# Two Helices of a Minibinder on Bacterial Inorganic Pyrophosphatase

Target, a bacterial inorganic pyrophosphatase (possibly one domain of it): MDFKAFIEIPLNSNIKYEVDEETGELTVDRFLHTAMSYPFNYGYVKGTKGKDDDPLDVCIFSSLPVTPGVVMKCHAIGLLEMEDEGGIDTKIFAVPDKKIDPIFGVWTNIKDVPEIILLRTKHFFDHMKELEPGKWVKTGEFKDAPEAEKEIDASKNK

Starting minibinder, 64 residues: MSEEEKRRERERLYPQYLPAMLNFIAMFREYYVAKGGNVSDRDLENFLATVERFVKYLIYLKSN

## The target site and the starting contacts

The target enzyme splits pyrophosphate into two phosphates. The binder covers a largely greasy surface: S63 and L64 in one loop, I100 to W107 in another, then P114 and a helical stretch from I116 to R120. Charged K111, D112 and E115 lie along it.

Two binder helices make the contacts. On helix 1, Q16 and Y17 met the target's S63, L64 and I103, F24 and M27 covered P114, I116, I117 and R120, and Y31 reached E115. On helix 2, R42, D43 and N46 faced K111 to E115, while T50, R53, F54 and Y57 ran along the 102 to 106 loop and S63.

Everything here, poses and verdicts alike, was computed: each variant was judged by its modelled complex and the scores of that interface, not by experiment.

## Helix 1 at E115, helix 2 at D112

The first variant carried Y31F. In the starting design, binder Y31 hydrogen-bonded to target E115 and lay against I116 and L119. The swap is predicted to weaken binding, so the starting design remained the current lead. The variant's pose was too uncertain to read new contacts. Phenylalanine keeps the ring but lacks the hydroxyl, so losing the polar link to E115 is the likely reason.

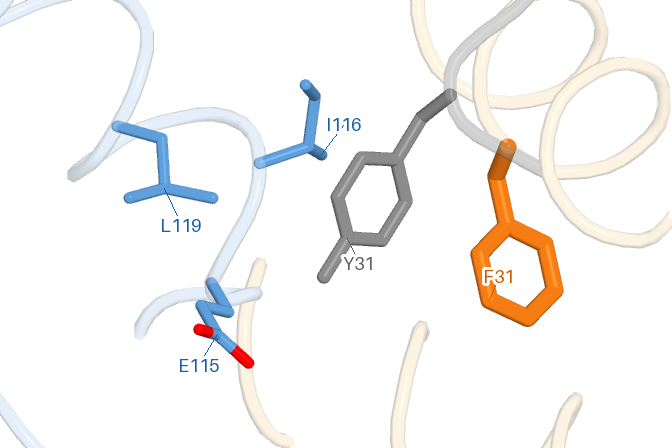
Y31F laid onto the earlier design's pose, with the old side chain gray, the new one orange and target residues E115, I116 and L119 blue. Throughout, dashed lines are the polar contacts of just the one model drawn; the discussion ignores those that don't recur across predictions.

Next came N46S with F47E. Binder N46 sat against the target's D112 and P114; F47 only grazed P114. The pair is predicted to destabilize the complex, and the lead was kept. The new side chains could not be placed reliably. Serine is shorter than asparagine, and glutamate adds charge near a proline and acidic residues; either could have hurt, and the pair does not say which.

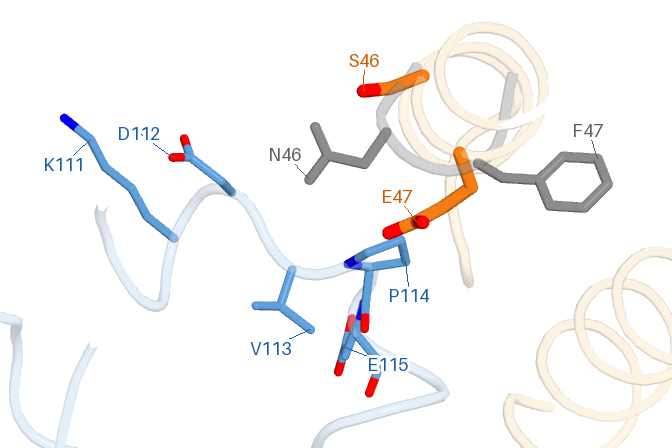
N46S and F47E laid onto the earlier design's pose, near target residues K111, D112, V113, P114 and E115.

## Across the greasy surface, from F104 to R120

M27D and T50W were tried together. Binder M27 had covered I116 and R120 on the target, and T50 had rested on F104. Predicted binding is reduced, leaving the lead unchanged. No dependable contacts emerged for either new residue. Aspartate puts a charge where a greasy side chain met I116, and tryptophan is far bulkier than threonine, so both are suspects.

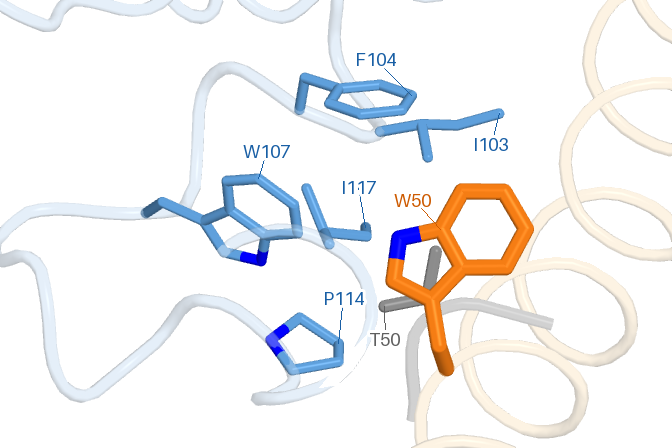
Close-up of T50W beside target residues I103, F104, W107, P114 and I117.

The following variant paired D43H with R53K. D43 hydrogen-bonded to the backbone of E115, despite sitting near that residue's like charge; R53 hydrogen-bonded to the backbone of I103 and packed against I103 and V106. This variant comes out behind in the prediction and was not carried forward. Its interface could not be resolved with confidence. Lysine keeps arginine's positive charge but not its broad, flat end group, which may matter at R53, though D43H could equally be to blame.

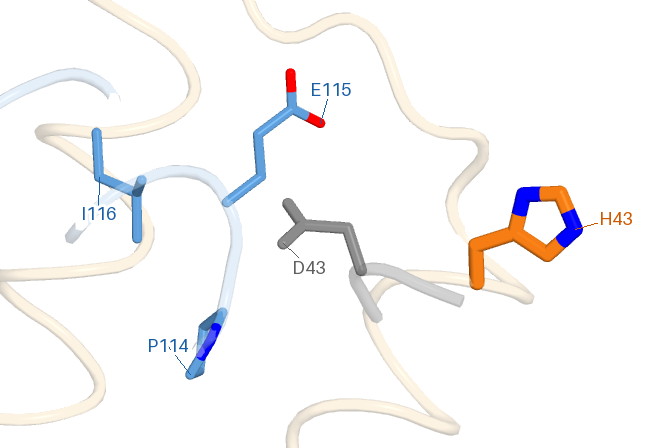
D43H laid onto the earlier design's pose, near target residues P114, E115 and I116.

F24P and N46Y changed one residue on each helix. F24 had lain against the target's P114 and I117, and N46 against D112 and P114. The combination is computed to be unfavorable, and the lead stood. Again the model gave no trustworthy view of the new contacts. Proline gives up F24's aromatic ring and tends to disrupt a helix, a plausible cause, but the bulkier tyrosine at 46 was not tested separately.

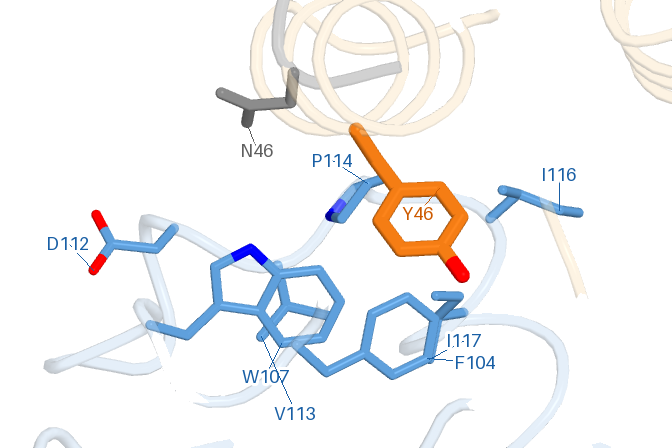
N46Y laid onto the earlier design's pose, near target residues F104, W107, D112, V113, P114, I116 and I117.

Y31F then returned, this time with D43Y. Both original residues engaged E115: Y31 through a hydrogen bond to it, D43 through one to its backbone. The double swap is predicted to weaken binding, so it too was set aside. Where the new side chains settled remained unclear. Y31F had already been unfavorable alone, which makes the missing hydroxyl a likely contributor; the share of D43Y is unknown.

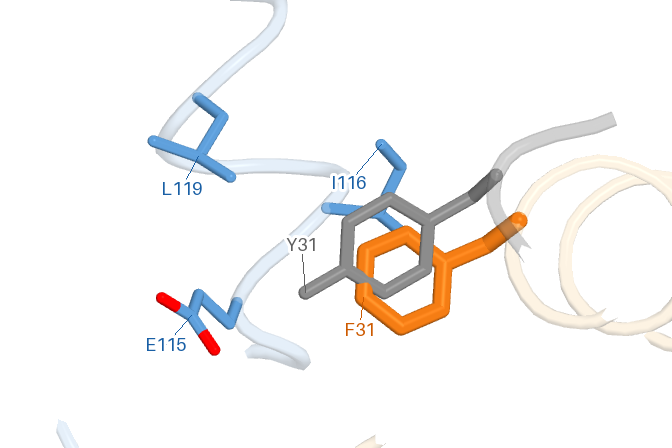
Close-up of Y31F beside target residues E115, I116 and L119.

F28A and T50A both trimmed side chains. F28 had made only a marginal contact with I116, whereas T50 rested on F104. Predicted binding is reduced, and the lead did not change. The pose was too unsure to show what replaced those contacts. Alanine offers less surface than either original residue, so lost packing is a reasonable inference, without a verdict on which position mattered more.

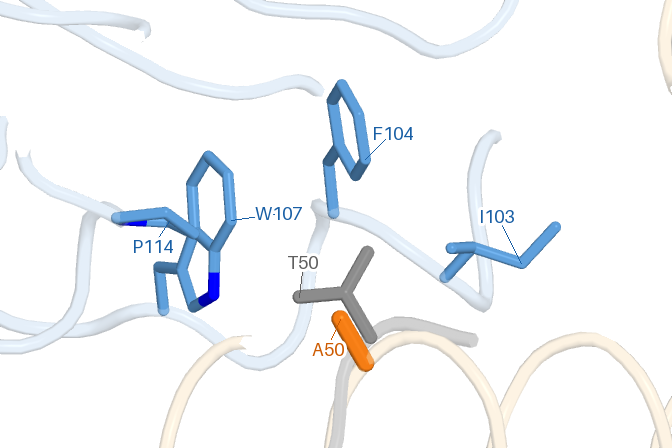
T50A laid onto the earlier design's pose, near target residues I103, F104, W107 and P114.

R42S and R53M removed two arginines. R42 had hydrogen-bonded to the backbone of K111, and R53 to that of I103 while packing on I103 and V106. The variant is predicted to destabilize the complex and was dropped. No new contacts could be assigned securely. Methionine can still cover a greasy surface but cannot replace arginine's hydrogen bonds, so lost polar anchoring probably contributed.

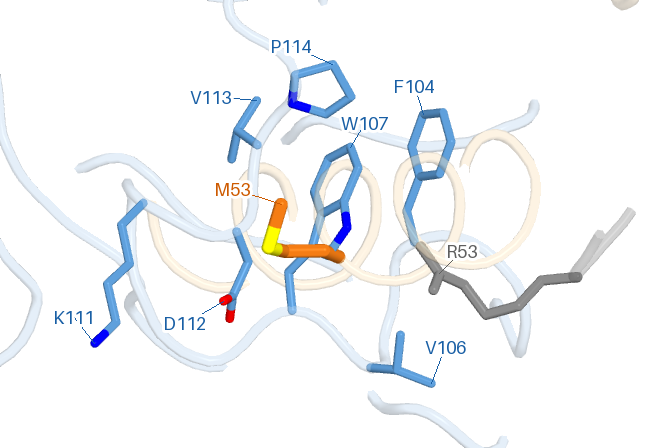
R53M laid onto the earlier design's pose, near target residues F104, V106, W107, K111, D112, V113 and P114.

## Position 46 and the side of helix 1 away from the target

A26S was combined with N46Q. A26 had no steady target contact; N46 touched D112 and P114. The pair is predicted to stabilize the complex by a large margin and became the current lead. Q46 now hydrogen-bonded to the backbone of K111 and D112 and still packed on P114, while S26 remained clear of the target. The longer amide may have reached those polar groups better, but A26S came along, so the gain cannot be assigned to Q46 alone.

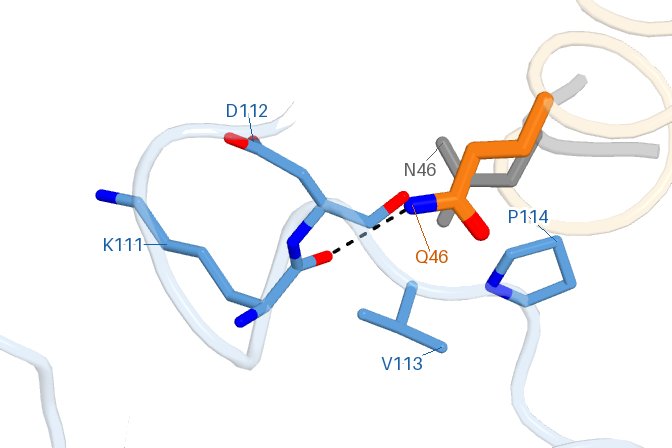
Close-up of N46Q beside target residues K111, D112, V113 and P114.

P19G was a single swap at a residue without steady target contact. It comes out ahead in the prediction and was carried forward as the new lead. G19 did not touch the target either; the one recorded gain was Y31 packing against E115. The contacts offer no clear explanation, although glycine is more flexible than proline and could have altered the helix itself.

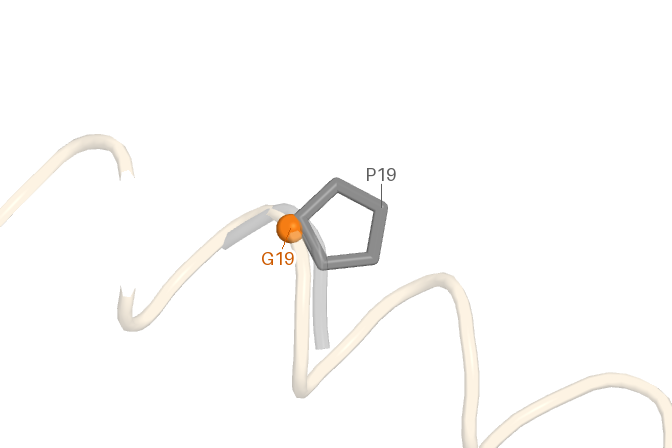
Close-up of P19G, where no target residue is close enough to be drawn.

## The S63 and I103 patch, and its neighbors

A49G and F54Y were introduced together. A49 had no steady contact, while F54 packed against S63, I103 and F104. Predicted binding is unchanged, so the lead stayed. Y54 kept all three packing contacts and added a hydrogen bond to S63, but Y31 lost its bond to E115. Those changes may have offset one another; A49G may also have had a cost of its own.

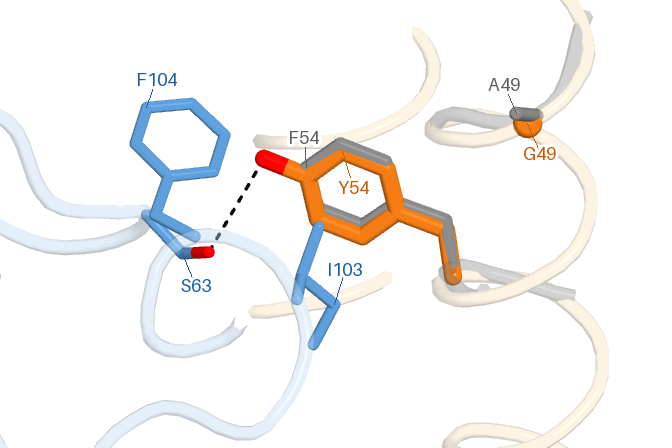
Close-up of F54Y and A49G beside target residues S63, I103 and F104.

Q16V and Y31I came next. Q16 lay against L64, and Y31 bonded to E115 while packing on E115, I116 and L119. The variant is predicted to weaken binding severely, and the lead was retained. V16 still touched L64, whereas I31 met only I116 and R120. Isoleucine has neither the ring nor the hydroxyl, which points toward position 31, but the swaps were not separated.

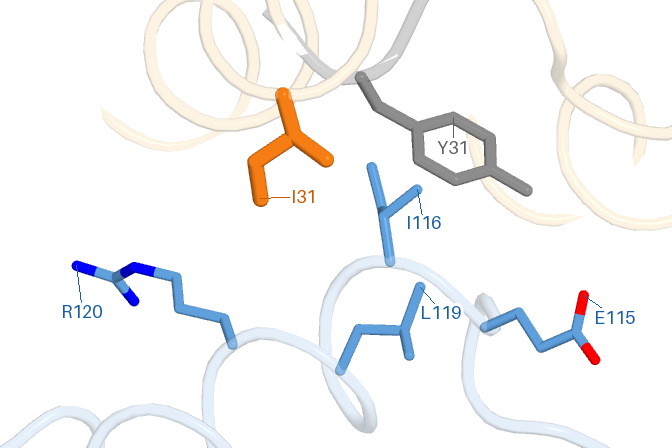
Close-up of Y31I beside target residues E115, I116, L119 and R120.

Y17Q stood alone. Y17 packed on S63, L64 and I103. Predicted binding is about the same, and the swap was not kept. Q17 hydrogen-bonded to S63 and still packed on L64, but no longer on I103. The new polar contact may have made up for the lost aromatic surface.

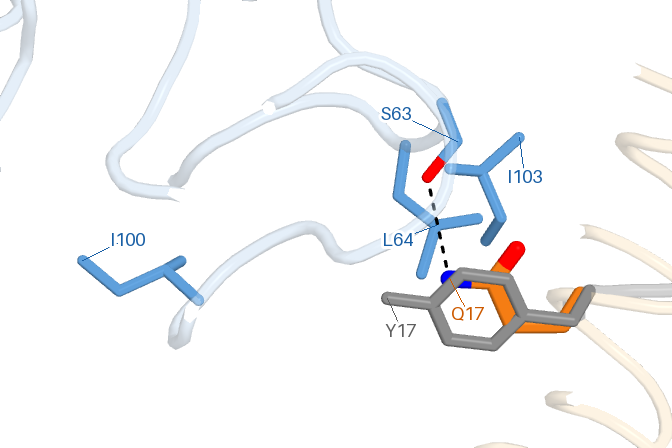
Close-up of Y17Q beside target residues S63, L64, I100 and I103.

R53G, also alone, removed the side chain that bonded to the backbone of I103 and packed on I103 and V106. It is computed to be unfavorable, and the lead held. G53 left only a marginal touch on I103. D43 regained contact with E115, but evidently not enough to compensate. Losing arginine's reach and hydrogen bonding is the straightforward inference.

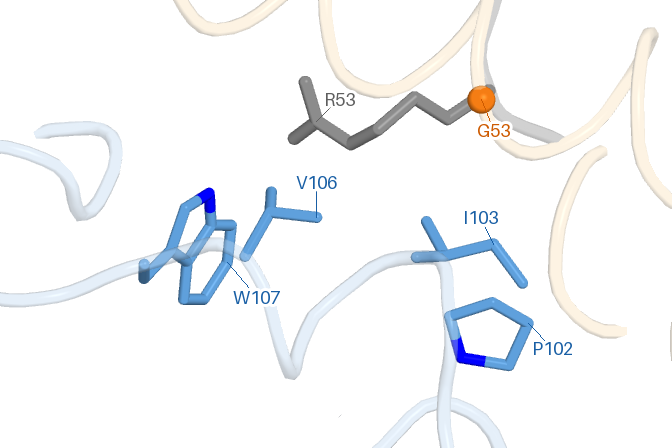
Close-up of R53G beside target residues P102, I103, V106 and W107.

F54Y was tried again, now with F28Y. F28 had no steady contact in the lead; F54 covered S63, I103 and F104. This pair is predicted to strengthen binding and became the current lead. Y54 again kept its packing and bonded to S63, while Y28 came marginally near P114 and I116. R42 gained packing on K111, though Q46 lost its backbone bonds. A hydroxyl suits S63, but F54Y with A49G had brought no gain, so F28Y may have mattered too.

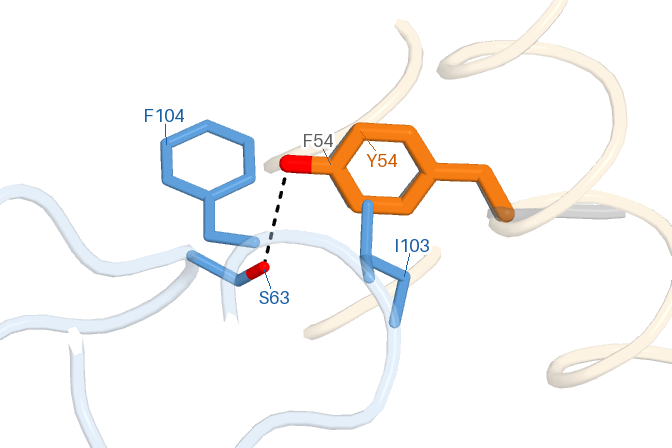
Close-up of F54Y beside target residues S63, I103 and F104.

## Back to D112, with Y17

Q46N restored the original asparagine in the new background, where Q46 packed on D112. Predicted binding is unchanged, and Q46 was kept. N46 hydrogen-bonded to the backbone of K111 and D112 and packed on D112. Both are polar amides, which probably explains why either was tolerated here.

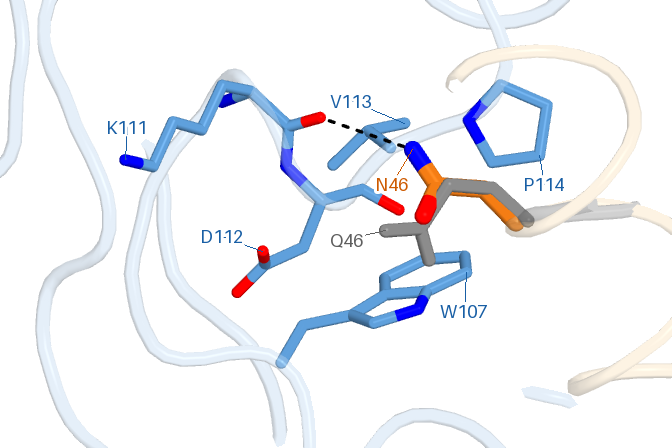
Close-up of Q46N beside target residues W107, K111, D112, V113 and P114.

Y17F was paired with Q46L. Y17 packed on S63, L64 and I103, and Q46 on D112. The variant is predicted to destabilize the complex greatly, so the lead was retained. The binder shifted, and neither new residue kept a steady target contact. Greasy leucine is a poor match for charged D112, but Y17F changed as well, so the cause remains shared.

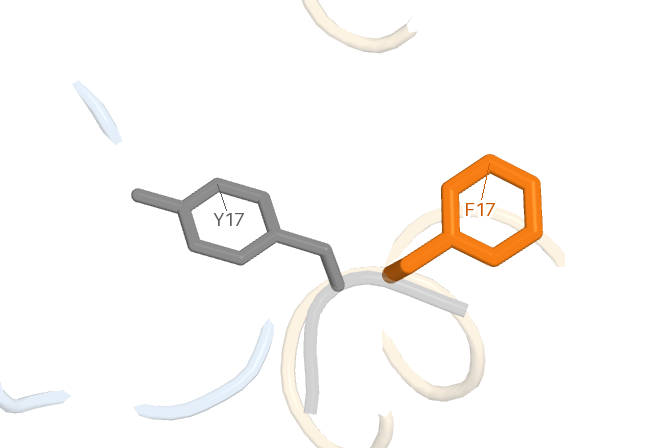
Close-up of Y17F, with the old binder laid onto the new pose and no target residue close enough to be drawn.

## The finished design

The best design overall was the lead set by F28Y and F54Y, which also carried P19G, A26S and N46Q. Its predicted binding is far better than that of the starting design, with a confident modelled interface.

Final minibinder: MSEEEKRRERERLYPQYLGAMLNFISMYREYYVAKGGNVSDRDLEQFLATVERYVKYLIYLKSN

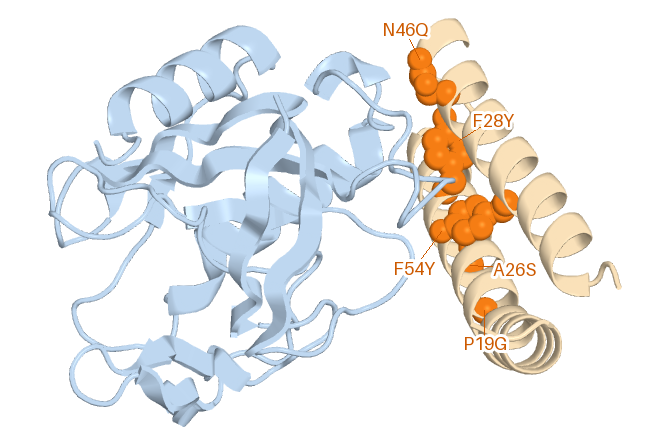
The whole final complex, with the target pale blue, the binder pale orange and the side chains that differ from the start shown as orange spheres.

## What this target wants from a binder

The predictions favor an aromatic residue with a hydroxyl at 31, facing E115, I116 and L119. Removing only the hydroxyl was unfavorable. Arginine at 53 is the other well-supported anchor: glycine failed alone, and lysine and methionine failed in pairs. It combines hydrogen bonding to the I103 backbone with cover over I103 and V106.

Near K111 and D112, a polar amide at 46 is favored. Glutamine and asparagine scored alike in the later background, so the large earlier gain may owe something to A26S or to context. Serine, tyrosine and leucine all fell behind there, but each had a partner. R42 and D43 are best kept as polar contacts to this stretch, though their replacements were never isolated.

Around S63, position 17 accepted glutamine as well as tyrosine, and tyrosine at 54 joins aromatic packing to a hydrogen bond, with its benefit still unproven on its own. Greasy side chains at 24 and 27 suit P114, I116 and I117, and threonine at 50 suits F104; proline, aspartate, and larger or smaller residues at those respective places appeared only in losing pairs. What to avoid, then, is trading polar anchors for purely greasy groups, or placing charge on the greasy patch. Residues away from the target deserve attention too, since P19G helped without touching it.